Interviewer: The target is a translation initiation factor from Chloroflexota: MPLPAPANPPSNGSGASVRVQRERKGRRGKTVSVITGVPGPEARRQDLLKQLKQKLGTGGALEGDNIVIQGDHRDRAVDLLNQMGYRAKAAGG

The starting nanobody, numbered sequentially like the target, is: QVQLQESGGGLVQPGGSLRLSCAASGRNISTDNVSWFRQAPGKEREFVAVAAPDPADSFYADSVQGRFTVSRDDAKNTVYLQMNSLKPEDTAVYYCAIYIKTPYSDGVAYWGQGTQVTVSS

In silico complex, binder last:
């Protein structure tokens, strides 16, 4: 069996960019990290939420199609997402 | 530019073990996270594990947790994937990859060529 070409093993989200941005919630200005653009079914987003909560040591939930993580974890989430094969970038600013 | 070369794949019986190597050249990877992926024929590539510079930061897909372990030999610029208690569903081509990002450009993922692991009677 020939080996696949290195330039093109598909990512978990072919072509789409995942974005992570900071948002402030409520009157006290608590920061959350919002992950948008994760492709695929809700089950994939729920599995990803579970992994992110474990690795970041924090809470979170799905809100619509988005993953919301408590705290300012934008840059760490981008790194974790890329390590897991998503094409993720920081957004905002 | 970094080049990654996997080795150590082969044919093994269920319940057996194999150790894969990911040797890097062109870059010192001692401070990099190196990811392992696998792809079975006709299926999407799936994440397997991350070998972090600090072993406490390494992590695994649920399907391999407790059976696979990553390690590093920084003197050899190499990362390992120890695969124990292998099952037929672990059959795949295994790839290592590193994602490198600069402040001025989109990041680039570098992939090895892959090594075949076959778990079969």
């Amino acid at each position: 069996m020939p080996l696949p070409a290195p330039a093109n093993p598909p990512s978990n989200g072919s072509g789409a960019s995942v974005r992570v941005q900071r948002e402030r919630k409520g009157r006290r200005g608590k920061t959350v990290s919002v992950i948008t653009g994760v492709p695929g079914p809700e089950a994939r987003r729920q599995d990803l939420l579970k992994q992110l909560k474990q690795k970041l040591g924090t809470g979170g939930a799905l809100e619509g199609d988005n993953i919301v993580i408590q705290g300012d974890h934008r840059d760490r989430a981008v790194d974790l997402l890329n390590q897991m094969g998503y094409r993720a970038k920081a957004a905002g600013g | 530019q970094v080049q990654l070369q996997e080795s150590g794949g082969g044919l093994v019986q269920p319940g057996g073990s194999l150790r894969l190597s990911c040797a890097a050249s062109g870059r010192n990877i001692s401070t990099d996270n190196v990811s392992w992926f696998r792809q079975a024929p006709g299926k999407e590539r799936e994440f397997v594990a991350v070998a972090a510079p600090d072993p406490a930061d390494s992590f695994y897909a649920d399907s391999v947790q407790g059976r696979f372990t990553v390690s590093r030999d920084d003197a050899k610029n190499t990362v390992y994937l120890q695969m124990n208690s292998l099952k037929p569903e672990d059959t795949a081509v295994y790839y290592c990859a590193i994602y490198i990002k600069t402040p001025y450009s989109d990041g680039v993922a570098y992939w090895g060529q892959g090594t075949q692991v076959t778990v079969s009677s």

Designer: Every structure and binding change here is a computed prediction, not a measurement.

Interviewer: The first step is N33T+S35Y+F59E. In the binder's CDR1, N33 rests against target Q83 and S35 hydrogen-bonds to its backbone. F59 in CDR2 lies against target K55, L80 and M84. How would these edits change the interaction?

Designer: They are predicted to weaken it greatly, leaving no reliable bound structure. Tyrosine may crowd serine's space, and glutamate may suit the greasy L80 and M84 poorly. The starting design remains the parent sequence.

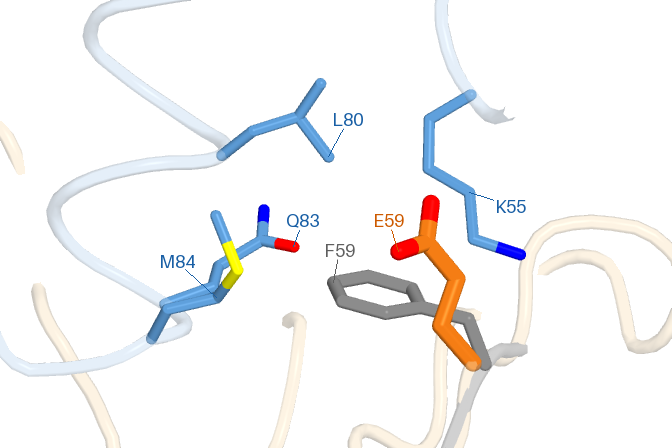
F59E laid onto the parent's pose near target K55, L80, Q83 and M84, with the old side chain gray, the new one orange and target residues blue. Only one of the repeated predictions is pictured each time, with dashes for its possible hydrogen bonds; the text counts only contacts that most of the models share.

Interviewer: Next is V50T+S105R+A109H. V50 in CDR2 grazes target Q83, while S105 and A109 in CDR3 make no lasting contact. Is this a gain-of-affinity change?

Designer: Yes, predicted affinity improves, and this becomes the parent sequence. H109 lies against target N82 and hydrogen-bonds to its backbone, which alanine's side chain cannot do. That is the likeliest cause, though not isolated, since T50 still only grazes Q83 and R105 finds no partner.

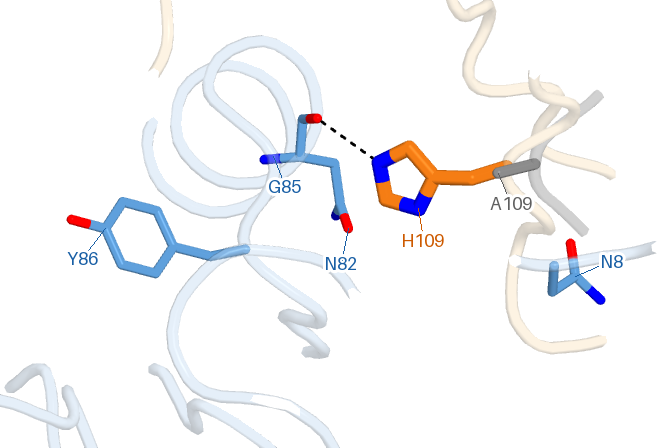
A109H with target N8, N82, G85 and Y86.

Interviewer: In CDR3, Y99 touches and hydrogen-bonds to target N82, and T102 has no regular partner. What is the net effect of Y99F+T102G?

Designer: A predicted gain, so both edits carry forward. F99 stays against N82 without the hydrogen bond, and G102 remains free. The binder shifts, bringing its R105 against target A90 and into a hydrogen bond with the G92 backbone, albeit near the positive R74. Binder R45 loses a hydrogen bond to the target's P10 backbone, and binder D106 its salt bridge to target K89. Glycine's flexibility may let the loop resettle.

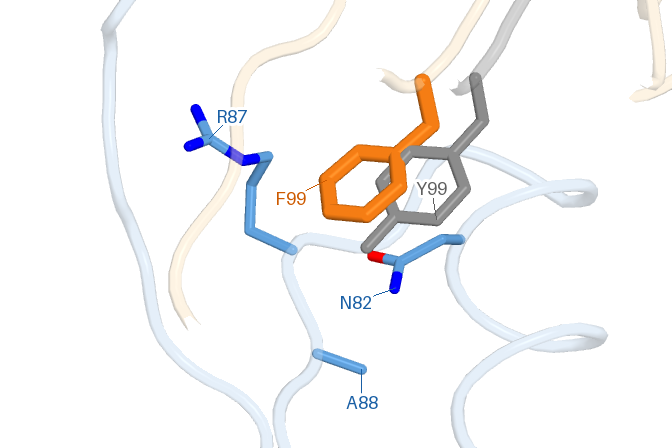
Y99F with target N82, R87 and A88.

Interviewer: Binder F59 now touches target K55, L80, Q83 and M84. In CDR3, K101 forms a salt bridge with target D79, and Y110 is unengaged. How would F59I+K101S+Y110I affect the interaction?

Designer: It would weaken sharply, by prediction, so the parent stays. I59 reaches only K55 and M84, the salt bridge disappears, and I110 finds nothing. As the binder moves, its R105 lets go of target A90 and G92, and its H109 no longer nestles against target N82. These losses probably add up.

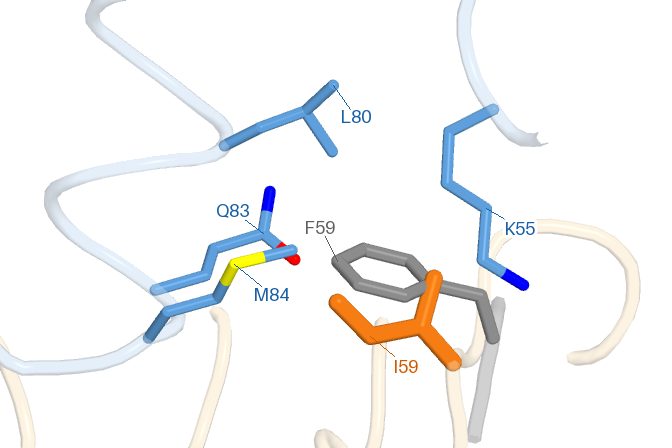
F59I with target K55, L80, Q83 and M84.

Interviewer: Binder R105 hydrogen-bonds to the backbone of target A90 and G92. H109 bonds to the target's N82 backbone and touches G85, while Y110 is free. Does R105F+H109T+Y110S raise affinity?

Designer: No, predicted affinity falls steeply, with no convincing complex. Phenylalanine cannot donate arginine's hydrogen bonds, and threonine may be too short to replace histidine.

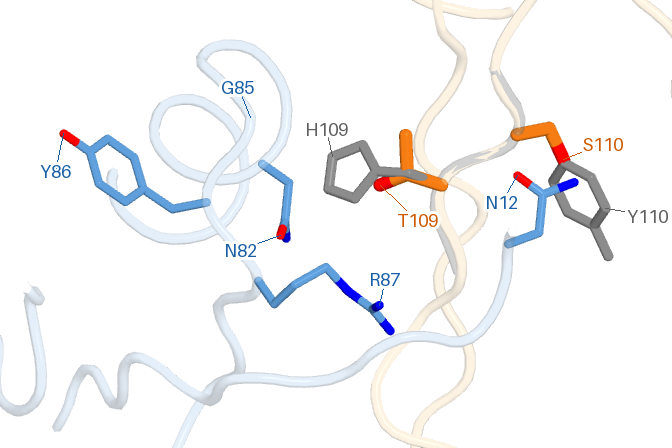
H109T and Y110S laid onto the parent's pose, with target N12, N82, G85, Y86 and R87.

Interviewer: Binder N33 meets target Q83, K101 pairs with target D79, and V108 in CDR3 touches target N12 and G13. What does N33L+K101N+V108Y do overall?

Designer: It brings a large predicted loss and no dependable pose. Removing a charge pair while enlarging a contacting residue could be responsible, but the edits cannot be separated.

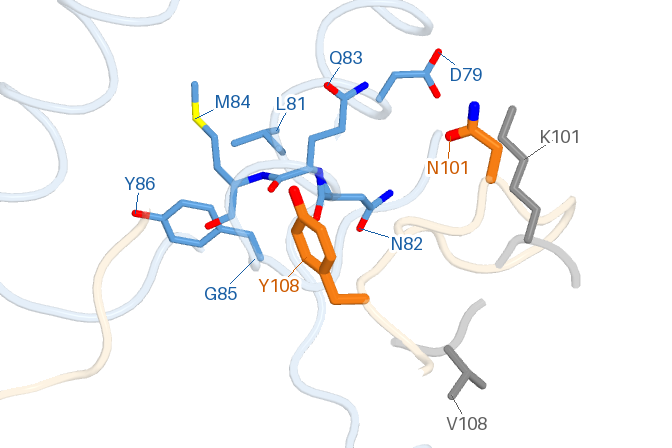
V108Y and K101N laid onto the parent's pose, with target D79, L81, N82, Q83, M84, G85 and Y86.

Interviewer: Binder S35 bonds to the backbone of target Q83, T50 now sits against that residue, and Y110 has no partner. How would S35D+T50I+Y110W change things?

Designer: Modelled binding becomes much weaker, and the binder's placement is uncertain. Aspartate normally cannot donate a hydrogen bond as serine does, and its charge may be unwelcome beside the target's backbone.

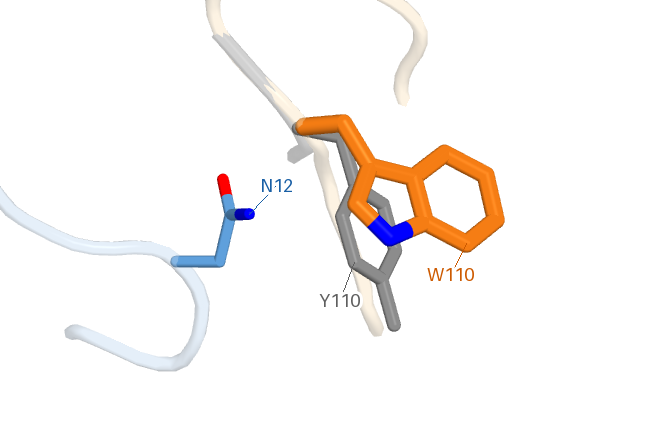
Y110W laid onto the parent's pose, with target N12.

Interviewer: Take T50V+H109R, where T50 touches target Q83 and H109 meets target N82 and G85. Does affinity rise?

Designer: No, it is predicted to drop, and the parent is kept. V50 still touches Q83. In a shifted pose, R109 bonds to the backbone of target N82 and Y86 and keeps G85, but no longer lies against N82. Histidine's snug fit or threonine's hydroxyl may matter more than an added hydrogen bond.

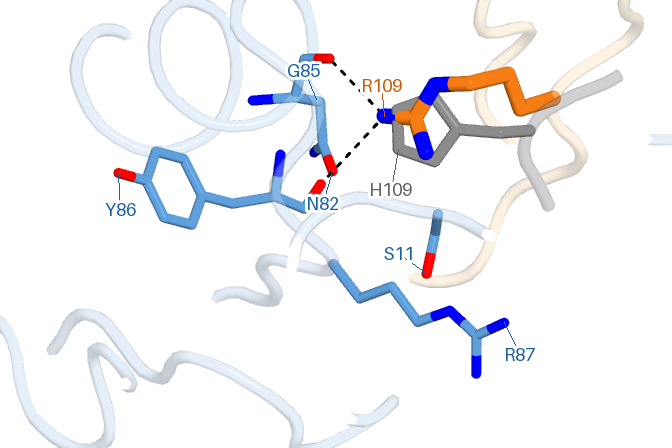
H109R with target S11, N82, G85, Y86 and R87.

Interviewer: Binder S35 and T50 both meet target Q83, and R105 holds target A90 and G92. What is the net result of S35R+T50E+R105K?

Designer: A heavy predicted loss, with the binder docked differently. R35 bonds to the backbone of target N82, G85 and Y86 but sits near the like-charged R87, which E50 pairs with. K105 merely brushes target Q51. The new polar contacts apparently do not make up for the original arrangement.

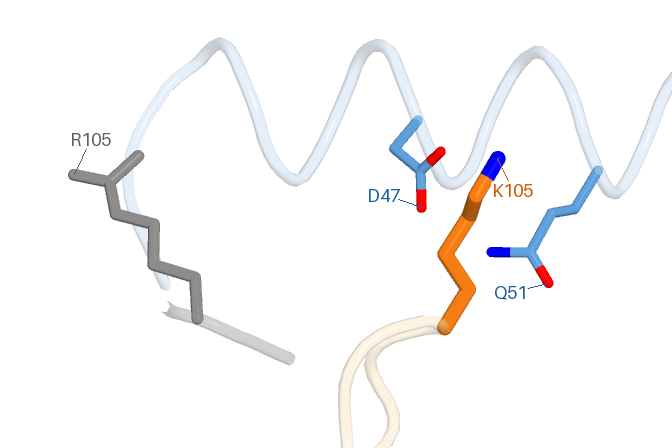
R105K, with the old binder laid onto the new pose, beside target D47 and Q51.

Interviewer: Binder N33 touches target Q83, F59 covers the patch from target K55 to M84, and F99 meets target N82. How would N33R+F59L+F99Y alter the interaction?

Designer: It is expected to weaken greatly, with no trustworthy structure. Tyrosine at 99 was compatible with earlier complexes, so the long, charged R33 or the lost ring at 59 seems more suspect.

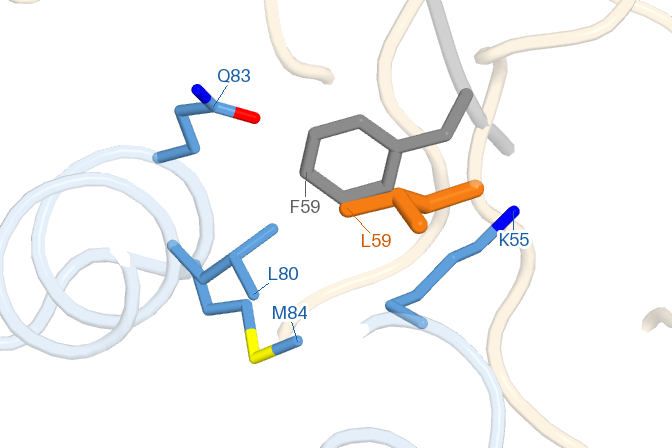
F59L with target K55, L80, Q83 and M84.

Interviewer: Consider F59H+Y104D+Y110Q. F59 touches target K55, L80, Q83 and M84, and neither CDR3 tyrosine has a steady partner. Is there a gain in affinity?

Designer: Yes, a predicted one, making this the parent sequence. H59 gives up M84 but stays against K55 and L80 and hydrogen-bonds to Q83. D104 skims target K89, and Q110 is free. With a shift in pose, binder D106 pairs with target R87, while binder K101 leaves target D79. A polar ring plausibly suits this partly polar patch, and extra negative charge may suit the nearby basic strand.

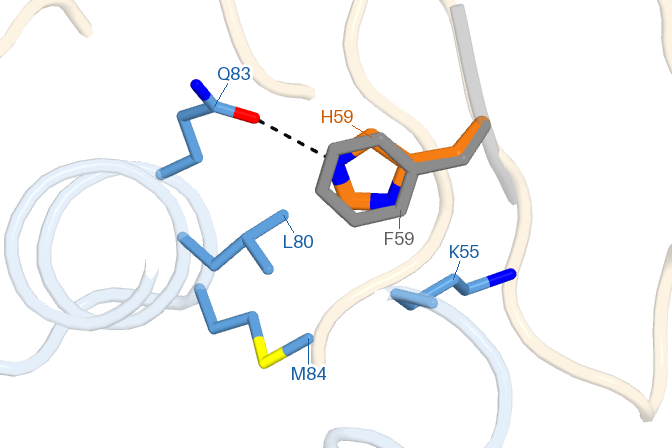
F59H with target K55, L80, Q83 and M84.

Interviewer: Binder F99 rests on target N82, D104 skims target K89, and D106 pairs with target R87. What is the net effect of F99P+D104Y+D106N?

Designer: A large computed loss, with no credible complex. Both negative charges facing the basic strand disappear, and proline may distort the base of CDR3.

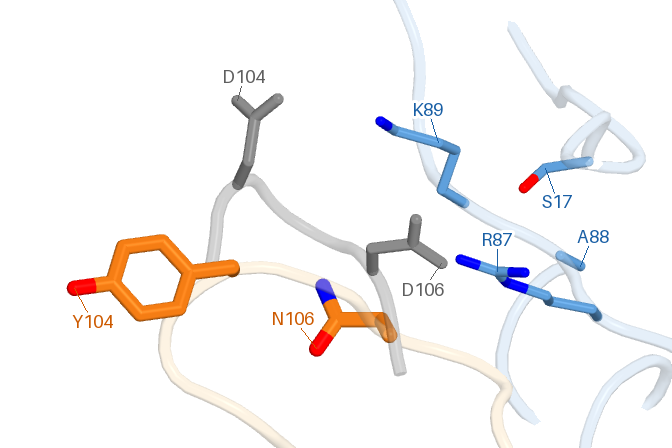
D104Y and D106N laid onto the parent's pose, with target S17, R87, A88 and K89.

Interviewer: Binder S35 and H59 hydrogen-bond to target Q83, and F99 touches target N82. How would S35W+H59F+F99K affect binding?

Designer: The prediction is far weaker binding and no settled pose. Phenylalanine at 59 was accommodated earlier, so tryptophan's bulk or lysine's charge more likely explains the disruption.

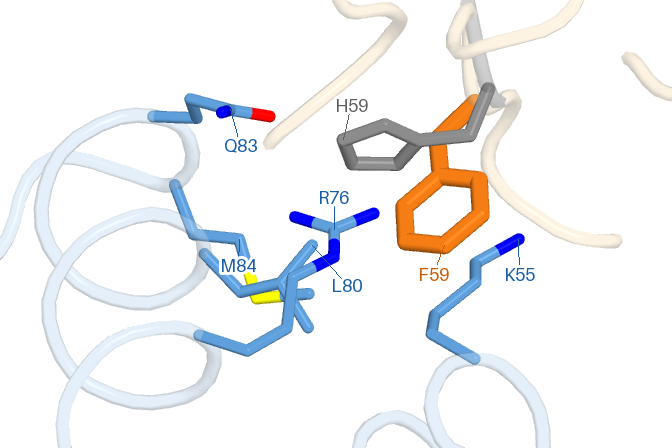
H59F laid onto the parent's pose, with target K55, R76, L80, Q83 and M84.

Interviewer: Binder N33 contacts target Q83, D104 is at the edge of target K89, and D106 pairs with target R87. Does N33R+D104T+D106E improve affinity?

Designer: No, predicted affinity drops a long way, and no pose is reliable. Glutamate keeps the charge at 106 but changes its reach. N33R also appeared in an earlier large loss, though never alone.

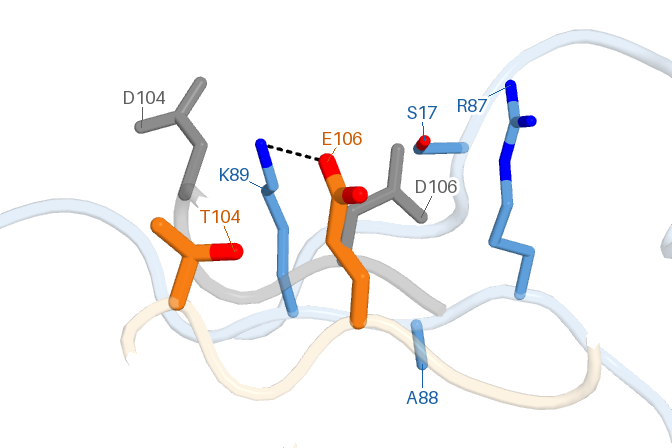
D106E and D104T with target S17, R87, A88 and K89.

Interviewer: Binder T50 touches target Q83, H59 bonds to it, and R105 grips the target backbone at A90 and G92. Where does T50V+H59F+R105S leave binding?

Designer: At a large predicted loss. V50 keeps Q83, and F59 touches target K55, L80 and M84 without the hydrogen bond. S105 only brushes target A88 and K89. Losing hydrogen bonds at both sites probably explains much of it.

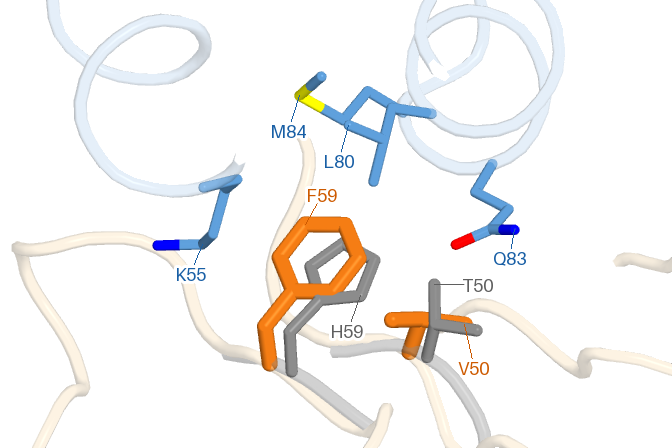
H59F and T50V with target K55, L80, Q83 and M84.

Interviewer: Binder T50 and H59 meet target Q83, and H109 lies against target N82 and G85. How would T50Q+H59S+H109Q change the interaction?

Designer: It would be much weaker in the prediction, with no clear bound arrangement. The replacements can all hydrogen-bond, which suggests that polarity is not enough and shape matters too.

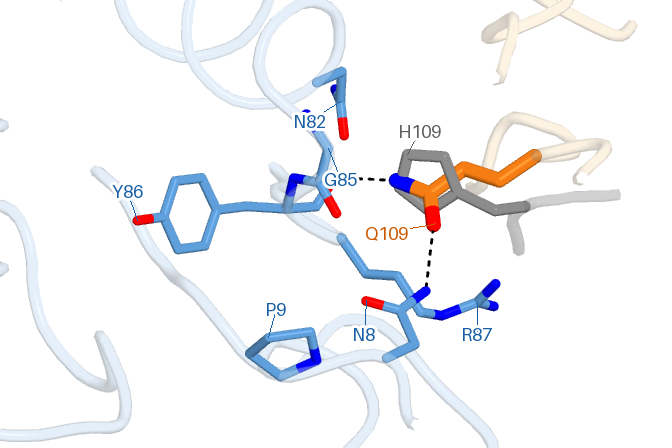
H109Q with target N8, P9, N82, G85, Y86 and R87.

Interviewer: Binder S35 and T50 contact target Q83, and the backbone of G107 in CDR3 hydrogen-bonds to target R87. Is S35D+T50I+G107L a gain in affinity?

Designer: No, it is a steep predicted decline without a dependable structure. Leucine may prevent a backbone shape that glycine allows, but S35D+T50I was part of an earlier large loss and could suffice.

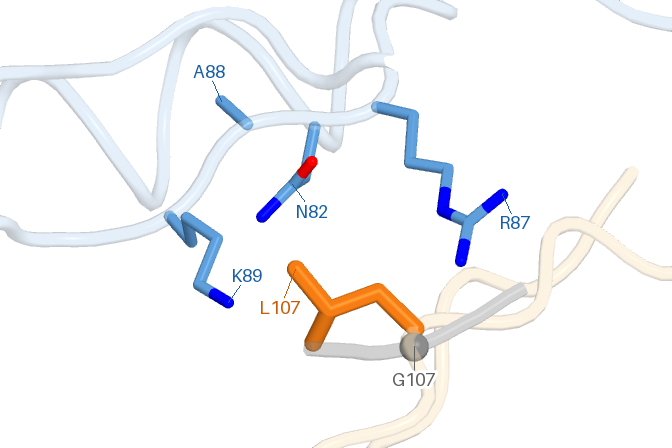
G107L laid onto the parent's pose, with target N82, R87, A88 and K89.

Interviewer: Which design comes out best?

Designer: The one carrying V50T+F59H+Y99F+T102G+Y104D+S105R+A109H+Y110Q, predicted to bind far better than the start and with a confidently modelled interface: QVQLQESGGGLVQPGGSLRLSCAASGRNISTDNVSWFRQAPGKEREFVATAAPDPADSHYADSVQGRFTVSRDDAKNTVYLQMNSLKPEDTAVYYCAIFIKGPDRDGVHQWGQGTQVTVSS

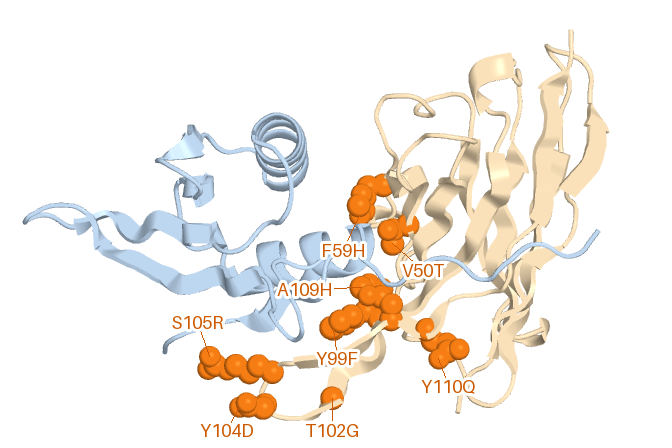
The whole final complex, target pale blue and binder pale orange, with side chains that differ from the start as orange spheres.

Interviewer: What does this target want from a binder?

Designer: The predictions favor a close fit around the target's N82 to G85. Binder N33, S35, T50 and H59 surround Q83, with small polar side chains at the first three and a hydrogen-bonding ring at 59. F99 and H109 set rings against N82, with H109 also bonding to its backbone.

Further along the target, they favor an acidic D106 and a flexible G107 at R87, and a long hydrogen-bond donor, R105, at the A90 and G92 backbone.

The unedited framework contributes too. Binder F37 and F47 cover target M84, W111 meets target P6 and P9, and E44 and D62 pair with target R44 and K50.

Since edits always came in groups, the cautions are inferences. The predictions disfavor bulk or charge at binder 35, larger residues at 33 and 50, dropping the ring at 59 or 109, and replacing R105 or D106.